# Designing a nanobody against a neuron navigator 3-like protein

This site asks a binder to cover exposed leucines while accommodating the charged side chains and backbone polar groups around them, mostly in loops. Burying nonpolar surface is favorable, but burying a polar group without a partner has a cost. The target is a neuron navigator 3-like protein from Clupeocephala, possibly a single domain of it. All structures and binding outcomes here are computed estimates, and none has been measured.

Target sequence: MNRGADLLSRGNPLYGEWKLNSEVVEQIWSMYGRATVDLFASHDNAQCLLFFSLKDRSAPLGIDALAHEWPRTLFYAFPPIALISPTLCRVREEGLKLILIAPRWPGKYWLAEIIHMLYEDPWSLPHRRDLLSQAEGEIFHPHPERLALWAWPEKKSEFTSFSPQGSVLRSLCLCRQEILFN

Starting nanobody: QVKLEESGGGSVQAGGSLRLSCAASGHIYKILAMGWFRQVPGKEREGVARINSKTGRTWYADSVRDRFTISQDNAKNTVYLQMNSLKLEDTAIYYCTLVYRSRSSKYNAYEVWGQGTQVTVSS

Computed backbone of the complex, before any changes:
Amino acid sequence: MNRGADLLSRGNPLYGEWKLNSEVVEQIWSMYGRATVDLFASHDNAQCLLFFSLKDRSAPLGIDALAHEWPRTLFYAFPPIALISPTLCRVREEGLKLILIAPRWPGKYWLAEIIHMLYEDPWSLPHRRDLLSQAEGEIFHPHPERLALWAWPEKKSEFTSFSPQGSVLRSLCLCRQEILFN
Amino acid sequence: QVKLEESGGGSVQAGGSLRLSCAASGHIYKILAMGWFRQVPGKEREGVARINSKTGRTWYADSVRDRFTISQDNAKNTVYLQMNSLKLEDTAIYYCTLVYRSRSSKYNAYEVWGQGTQVTVSS
């Protein structure tokens, strides 16, 4: 089975985050709206004018998106695998919308979280050699198709399908506290 | 309904200078950031320069640092890119971008892009 998370976590020989092809990103914007903040970027790979970074001190919004307040807007994220769940939890808490780039790997606990928070049909990213790049397009990920990347339109979900009362205040966040509300 | 009008592009010989301008119009409550991206057809789009509208802090891509200067005129909702010592590799379509809060929702932020202006550097 493809272990694309290991590839992303281990990185390419050049240290850094991968940049999603800009034509693919424009297609994503056409489907789900243009995001205004990139949650996990650097100046080299940001898809938005404003971004948070894990490492780039010059990021206009600061270091570590999860440690900051978020402006109200449509977000974009292509996070490290370990940050998928915390990011989704934050989207639920804030009642915001996110376009998430993440693998569709059956059996991973966070995939169920992704699916429960969908508000539109997700989109399987096209298989192209230049899907993921580094160093201003000088380096391409050698096997992007093995990552099985999708675009996932996420927002706070309501549990109307599981409740006869139809409460719109329930959150689908998998945190225990959010399950206990309502 | 926020619109960006880019101007100042065109052709210039290597070593020359151009100044790009981008004026924003529409129902803007507040501009948060402005910047420039560029793209050579068939290649990846890249950031060129960014400015924080409140603090004036700037950032530049390494390929343009010390040759390009981003500046703003907040009274006119306008951002400029002064491009000096132009090189053949600076030939691209340059896009103005801006993040603003709309008048209809003072807490919502939106990003808008201009249509792009061609800059051509020849030897």
């Amino acid at each position: 089975m493809n272990r694309g998370a290991d590839l992303l976590s281990r990185g390419n020989p050049l240290y850094g985050e991968w940049k999603l092809n800009s034509e693919v990103v424009e297609q994503i914007w056409s489907m789900y709206g243009r995001a205004t903040v990139d949650l996990f970027a650097s100046h080299d790979n940001a898809q938005c004018l404003l971004f948070f970074s894990l490492k780039d001190r010059s990021a206009p919004l600061g270091i570590d998106a999860l440690a900051h307040e978020w402006p109200r807007t449509l977000f974009y994220a292509f996070p490290p695998i370990a940050l998928i769940s915390p990011t989704l939890c934050r989207v639920r808490e804030e009642g915001l919308k996110l376009i998430l780039i993440a693998p569709r790997w059956p059996g991973k606990y966070w995939l169920a979280e992704i699916i429960h928070m969908l508000y539109e049909d997700p989109w399987s990213l096209p298989h192209r050699r230049d899907l993921l790049s580094q160093a201003e397009g000088e380096i391409f990920h050698p096997h992007p198709e093995r990552l099985a990347l999708w675009a996932w339109p996420e927002k706070k979900s309501e549990f109307t399908s599981f409740s006869p009362q139809g409460s719109v205040l329930r959150s689908l966040c998998l945190c225990r506290q959010e399950i206990l509300f309502n | 309904q926020v619109k960006l009008e880019e101007s100042g592009g065109g052709s210039v010989q290597a070593g020359g200078s151009l100044r790009l301008s981008c004026a924003a119009s529409g129902h803007i409550y507040k501009i948060l950031a402005m910047g420039w991206f560029r793209q050579v057809p068939g290649k990846e789009r890249e950031g060129v320069a960014r400015i924080n509208s409140k603090t004036g802090r700037t950032w530049y891509a390494d390929s343009v640092r010390d040759r390009f200067t981003i500046s703003q005129d907040n009274a006119k909702n306008t951002v400029y890119l002064q491009m000096n010592s132009l090189k053949l590799e600076d030939t691209a379509i340059y896009y103005c971008t801006l993040v603003y809060r709309s008048r209809s929702s003072k807490y919502n932020a939106y990003e808008v892009w201009g249509q792009g202006t061609q800059v051509t550097v020849s030897s």

Numbering is sequential along each chain rather than by an antibody scheme. Target residues are labelled as such; all others are the binder's.

Initially, A33, F37, R50 and V99 gather around target L49, while framework E44 and R45 make polar contacts with the stretch from target K19 to E26. Each variant is built on and compared with the incumbent, the best design so far.

## R50→K/V99→R

With these swaps in CDR2 and CDR3, the variant is far less likely to bind, by the model, and has no reliable pose. R50 hydrogen-bonds to target H43 and the target L49 backbone, a spread of partners that lysine may struggle to reach. Arginine at 99 brings charge to where valine packs against target T36, L49 and L50.

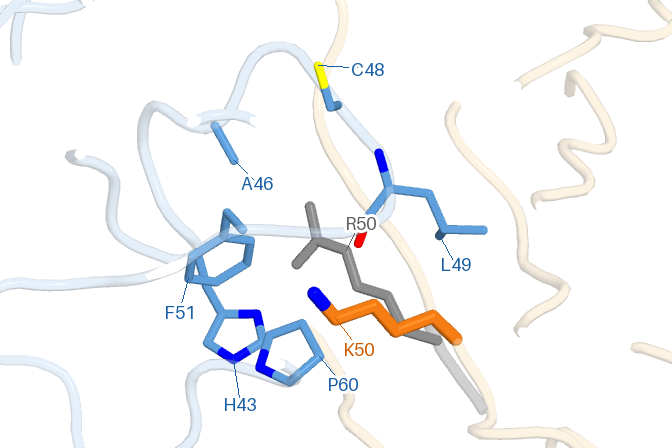
R50→K overlaid on the incumbent's pose near target H43, L49 and F51, with the old side chain gray, the new one orange and target residues blue. These views use one predicted model apiece and draw its polar contacts as dashes; the discussion ignores those that don't recur across predictions.

## R50→K/L98→Y

Pairing the same lysine with a CDR3 tyrosine gives a large predicted loss, again without a dependable pose. L98 only grazes target L49. The shared swap casts suspicion on losing arginine's broad, hydrogen-bonding guanidinium group, though neither variant isolates it.

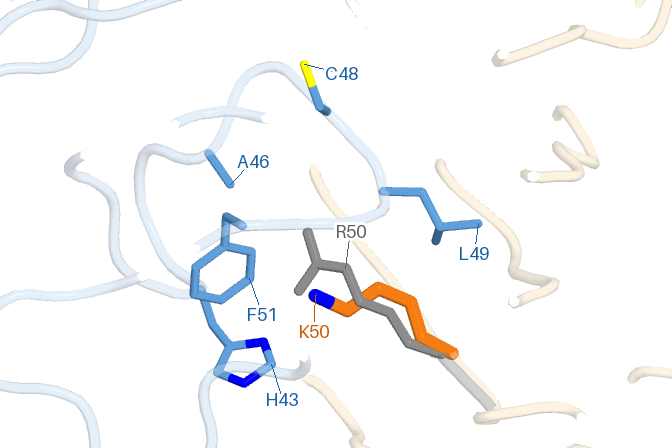
R50→K overlaid on the incumbent's pose beside target H43, C48, L49 and F51.

## Y107→S/A109→L

This CDR3 pair ranks higher and becomes the incumbent. Leucine keeps alanine's backbone hydrogen bonds to target R72 and T73 and adds packing on target P71, a plausible source of the gain. Serine, like tyrosine, only brushes target R72. The gain comes despite W59 losing its hydrogen bond to target H43.

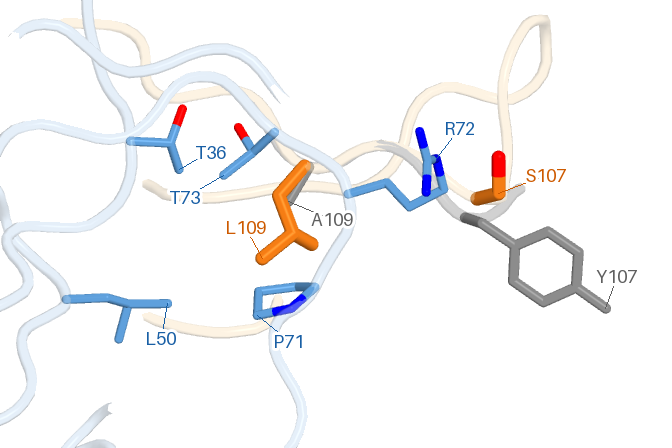
Y107→S/A109→L with target P71, R72 and T73.

## K106→L/L109→V

With both CDR3 swaps, the variant is expected to be a weaker binder. Valine keeps the backbone bonds but no longer reaches target P71, and the return of W59's hydrogen bond does not compensate. Position 106 makes no stable contact either way, though an indirect effect is possible.

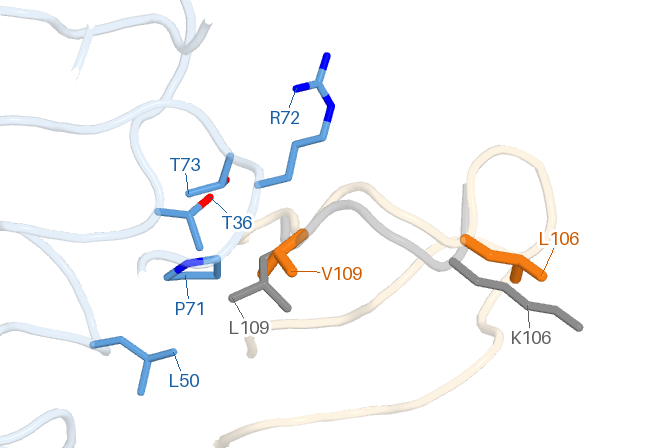
K106→L/L109→V with target P71, R72 and T73.

## W59→K/E111→W

These CDR2 and CDR3 swaps rank far lower, leaving no trustworthy pose. Lysine removes the aromatic ring lying against target H43. E111 fits among target R34, T36, C48 and L49, where tryptophan may be too bulky.

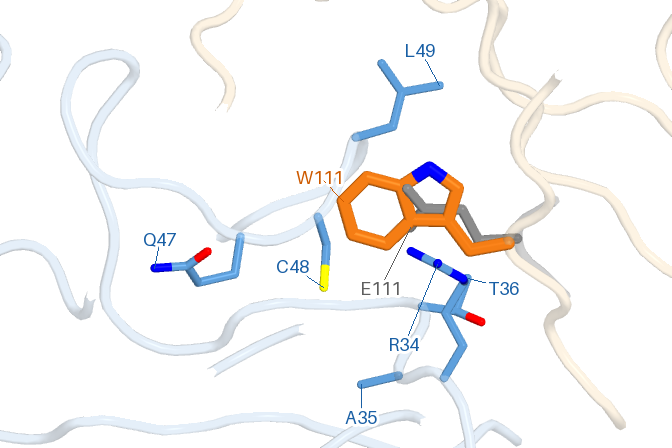
E111→W overlaid on the incumbent's pose among target R34, T36, C48 and L49.

## V99→N/L109→V

Asparagine and valine in CDR3 bring a large predicted loss, and the model cannot place the binder confidently. Valine at 109 still allows a pose in its earlier pairing, which points toward N99, a polar amide facing target L49 and L50.

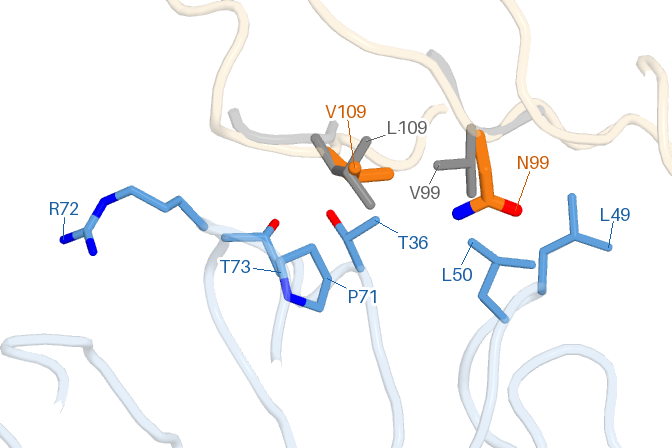
V99→N/L109→V overlaid on the incumbent's pose near target L49, L50 and P71.

## V99→P/S107→T

This CDR3 variant is much less likely to bind, by the model. Proline retains target L49 and L50 but loses target T36, and R50 loses its bonds to the target C48 and L49 backbone. New packing by L32 and L109 does not make up for it. Threonine still only skims target R72, so proline's constrained backbone is the likelier cause.

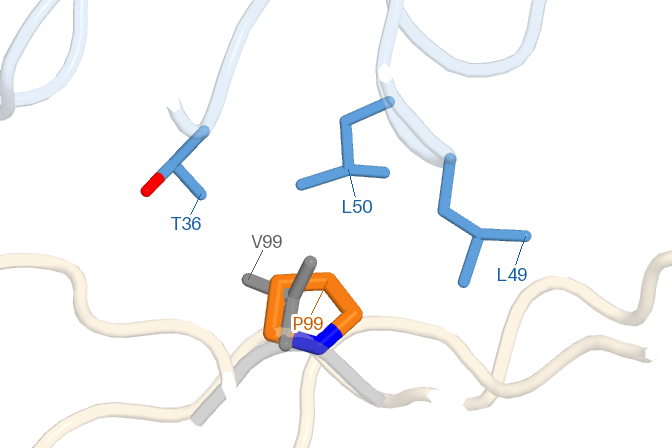
V99→P with target T36, L49 and L50.

## N108→R/L109→F

These neighboring CDR3 swaps rank far lower. Phenylalanine packs on target L50 as well as P71, but the backbone bond to target R72 disappears and V99 leaves target T36. The ring may push the loop out of position. R108 has only marginal contact with target R72, as asparagine does, but brings a like charge near it.

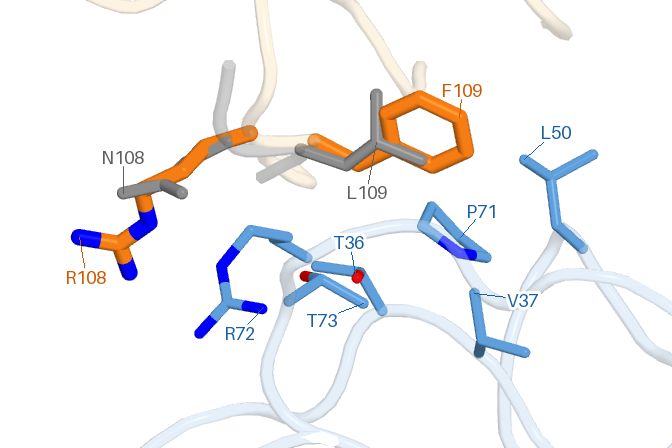
N108→R/L109→F with target L50, P71, R72 and T73.

## L98→E/L109→A

Glutamate and alanine in CDR3 are expected to make a much weaker binder, with no settled pose. Alanine gives up the reach to target P71, yet the starting design docks with it. That suggests E98, a charge near nonpolar target L49, is the larger problem.

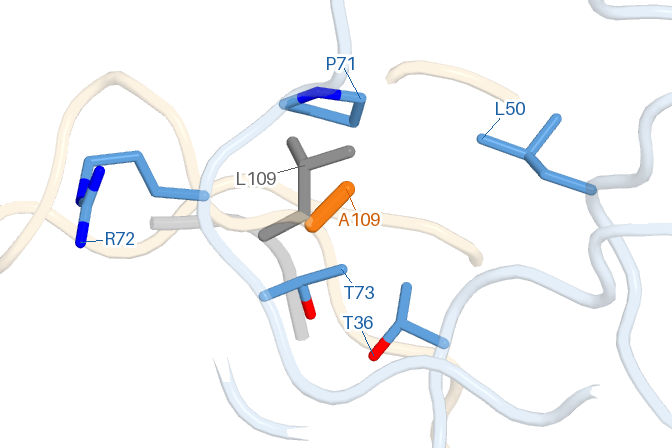
L109→A overlaid on the incumbent's pose near target P71, R72 and T73.

## G35→K/T97→D

Charging these CDR1 and CDR3 positions produces a large predicted loss and no credible pose. G35 lies at the edge of target L49, and T97 packs against it. Either swap could bury a charge against the leucine, and lysine also needs far more room than glycine.

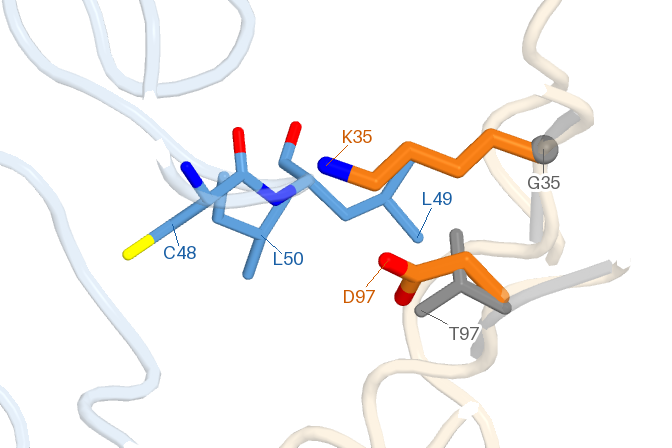
G35→K/T97→D overlaid on the incumbent's pose near target C48, L49 and L50.

## S102→G/K106→L

This CDR3 pair ranks lower. Neither position holds a lasting target contact before or after, so the contacts do not explain the result. Both variants carrying L106 lose ground, so the earlier loss cannot be assigned to V109 alone.

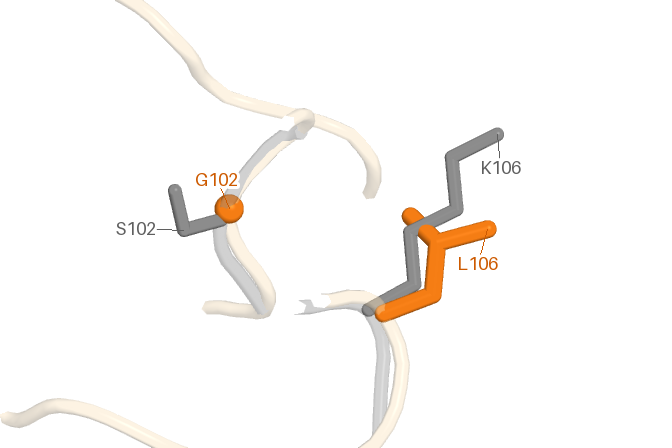
S102→G/K106→L, with no target residue close enough to draw.

## L109→N/E111→K

With these CDR3 swaps, the model finds binding far less likely and offers no reliable pose. Asparagine replaces the nonpolar side chain against target P71, while lysine puts positive charge beside target R34. Either mismatch could be responsible.

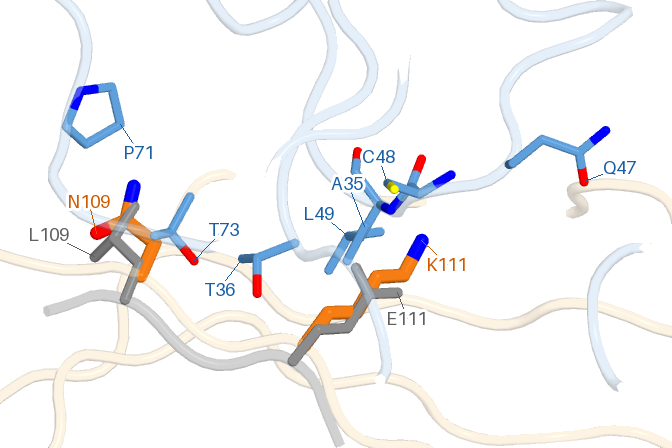
L109→N/E111→K overlaid on the incumbent's pose near target T36, L49 and P71.

## V99→L/E111→D

These conservative CDR3 swaps rank far lower, and the pose becomes uncertain. Leucine stays nonpolar but may not fit valine's space against target T36, L49 and L50. Aspartate holds its charge closer to the backbone and may miss glutamate's hydrogen bond to the target L49 backbone.

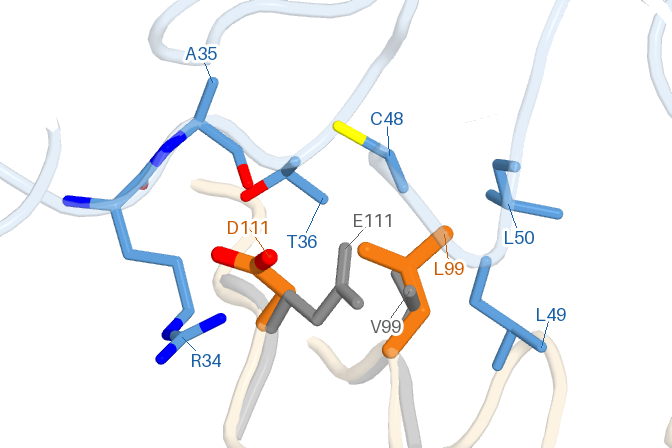
V99→L/E111→D overlaid on the incumbent's pose near target R34, T36, L49 and L50.

## S107→Y/Y110→E

Restoring one CDR3 tyrosine while replacing another gives a predicted loss. Y107 now packs on and hydrogen-bonds to target R72, and E110, like tyrosine, is barely in reach of target T36. L109 gains packing on target T36 and T73 but loses its backbone bond to target R72, while V99 loses target T36. Those losses appear to outweigh the additions.

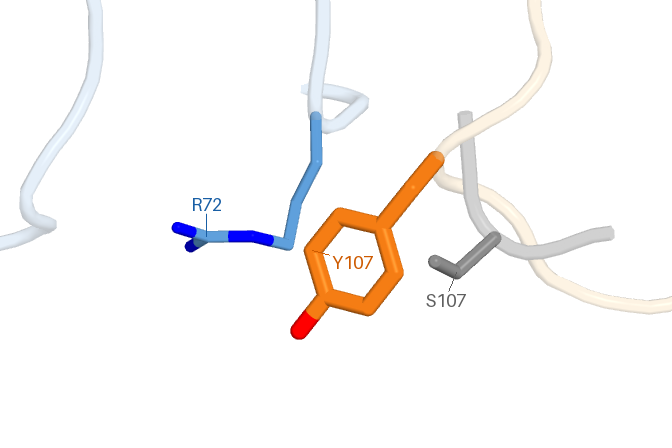
S107→Y with target R72.

## R101→T/E111→T

With threonine at both CDR3 positions, the variant is expected to be a stronger binder and becomes the incumbent. T111 keeps packing on target R34 and T36 but gives up glutamate's hydrogen bonds and its contacts with target C48 and L49. R45 gains a backbone hydrogen bond to target S22, and position 101 has no stable contact either way. A small neutral residue at 111 may be cheaper to bury, but the swaps are not separated.

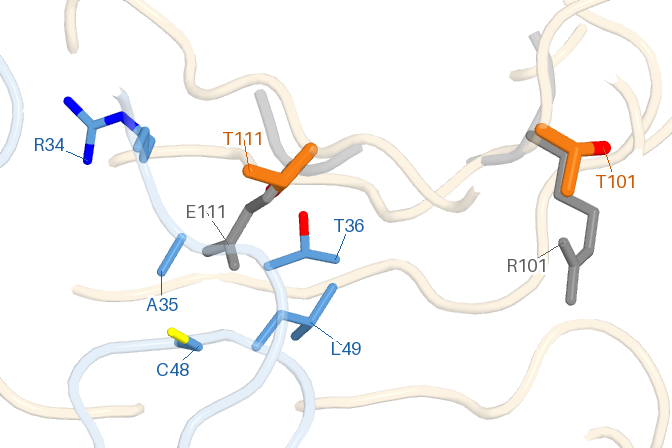
R101→T/E111→T with target R34, T36, C48 and L49.

## T97→A/V99→Y

This CDR3 pair is far less likely to bind, by the model, and yields no dependable pose. Alanine trims a side chain that rests on target L49, while tyrosine probably crowds valine's place against target T36, L49 and L50.

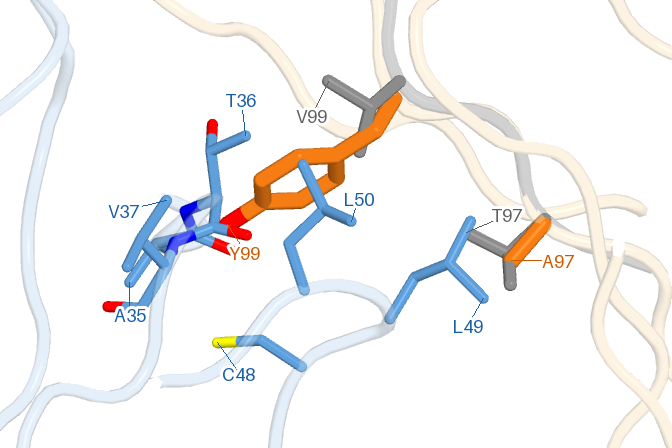
T97→A/V99→Y overlaid on the incumbent's pose near target T36, L49 and L50.

## What this target wants

The best design carries R101→T/Y107→S/A109→L/E111→T. It ranks far higher than the start, and its interface is confidently predicted.

Final nanobody: QVKLEESGGGSVQAGGSLRLSCAASGHIYKILAMGWFRQVPGKEREGVARINSKTGRTWYADSVRDRFTISQDNAKNTVYLQMNSLKLEDTAIYYCTLVYTSRSSKSNLYTVWGQGTQVTVSS

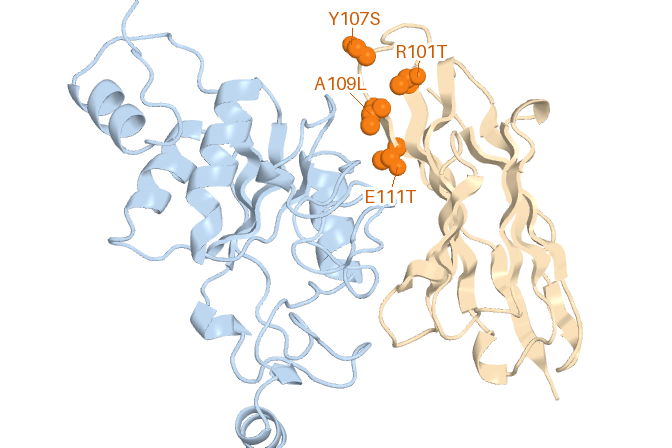
The final complex, with the target pale blue, the binder pale orange and side chains changed from the start shown as orange spheres.

The predictions favor a close-fitting, largely nonpolar cover for target L49 and L50, built from A33, F37, T97 and V99. Every variant that replaces V99 ranks far lower, whether the replacement is charged, polar, larger or proline, though each has a second swap.

Around this core, they favor arginine at 50 to bond to target H43 and the target C48 and L49 backbone, with aromatic W59 alongside. Leucine at 109 reaches target P71 while preserving backbone bonds to target R72 and T73. Compact, neutral threonine at 111 suits target R34 and T36. The framework contacts, untested by swaps, include E44 with target N21 and S22, the R45 salt bridge to target E26, and W113 against target R34.

The predictions argue against new charges near the target leucines, bulky rings at 99, 109 or 111, and extra contacts gained at the expense of backbone hydrogen bonds to target R72, C48 or L49 from L109 and R50.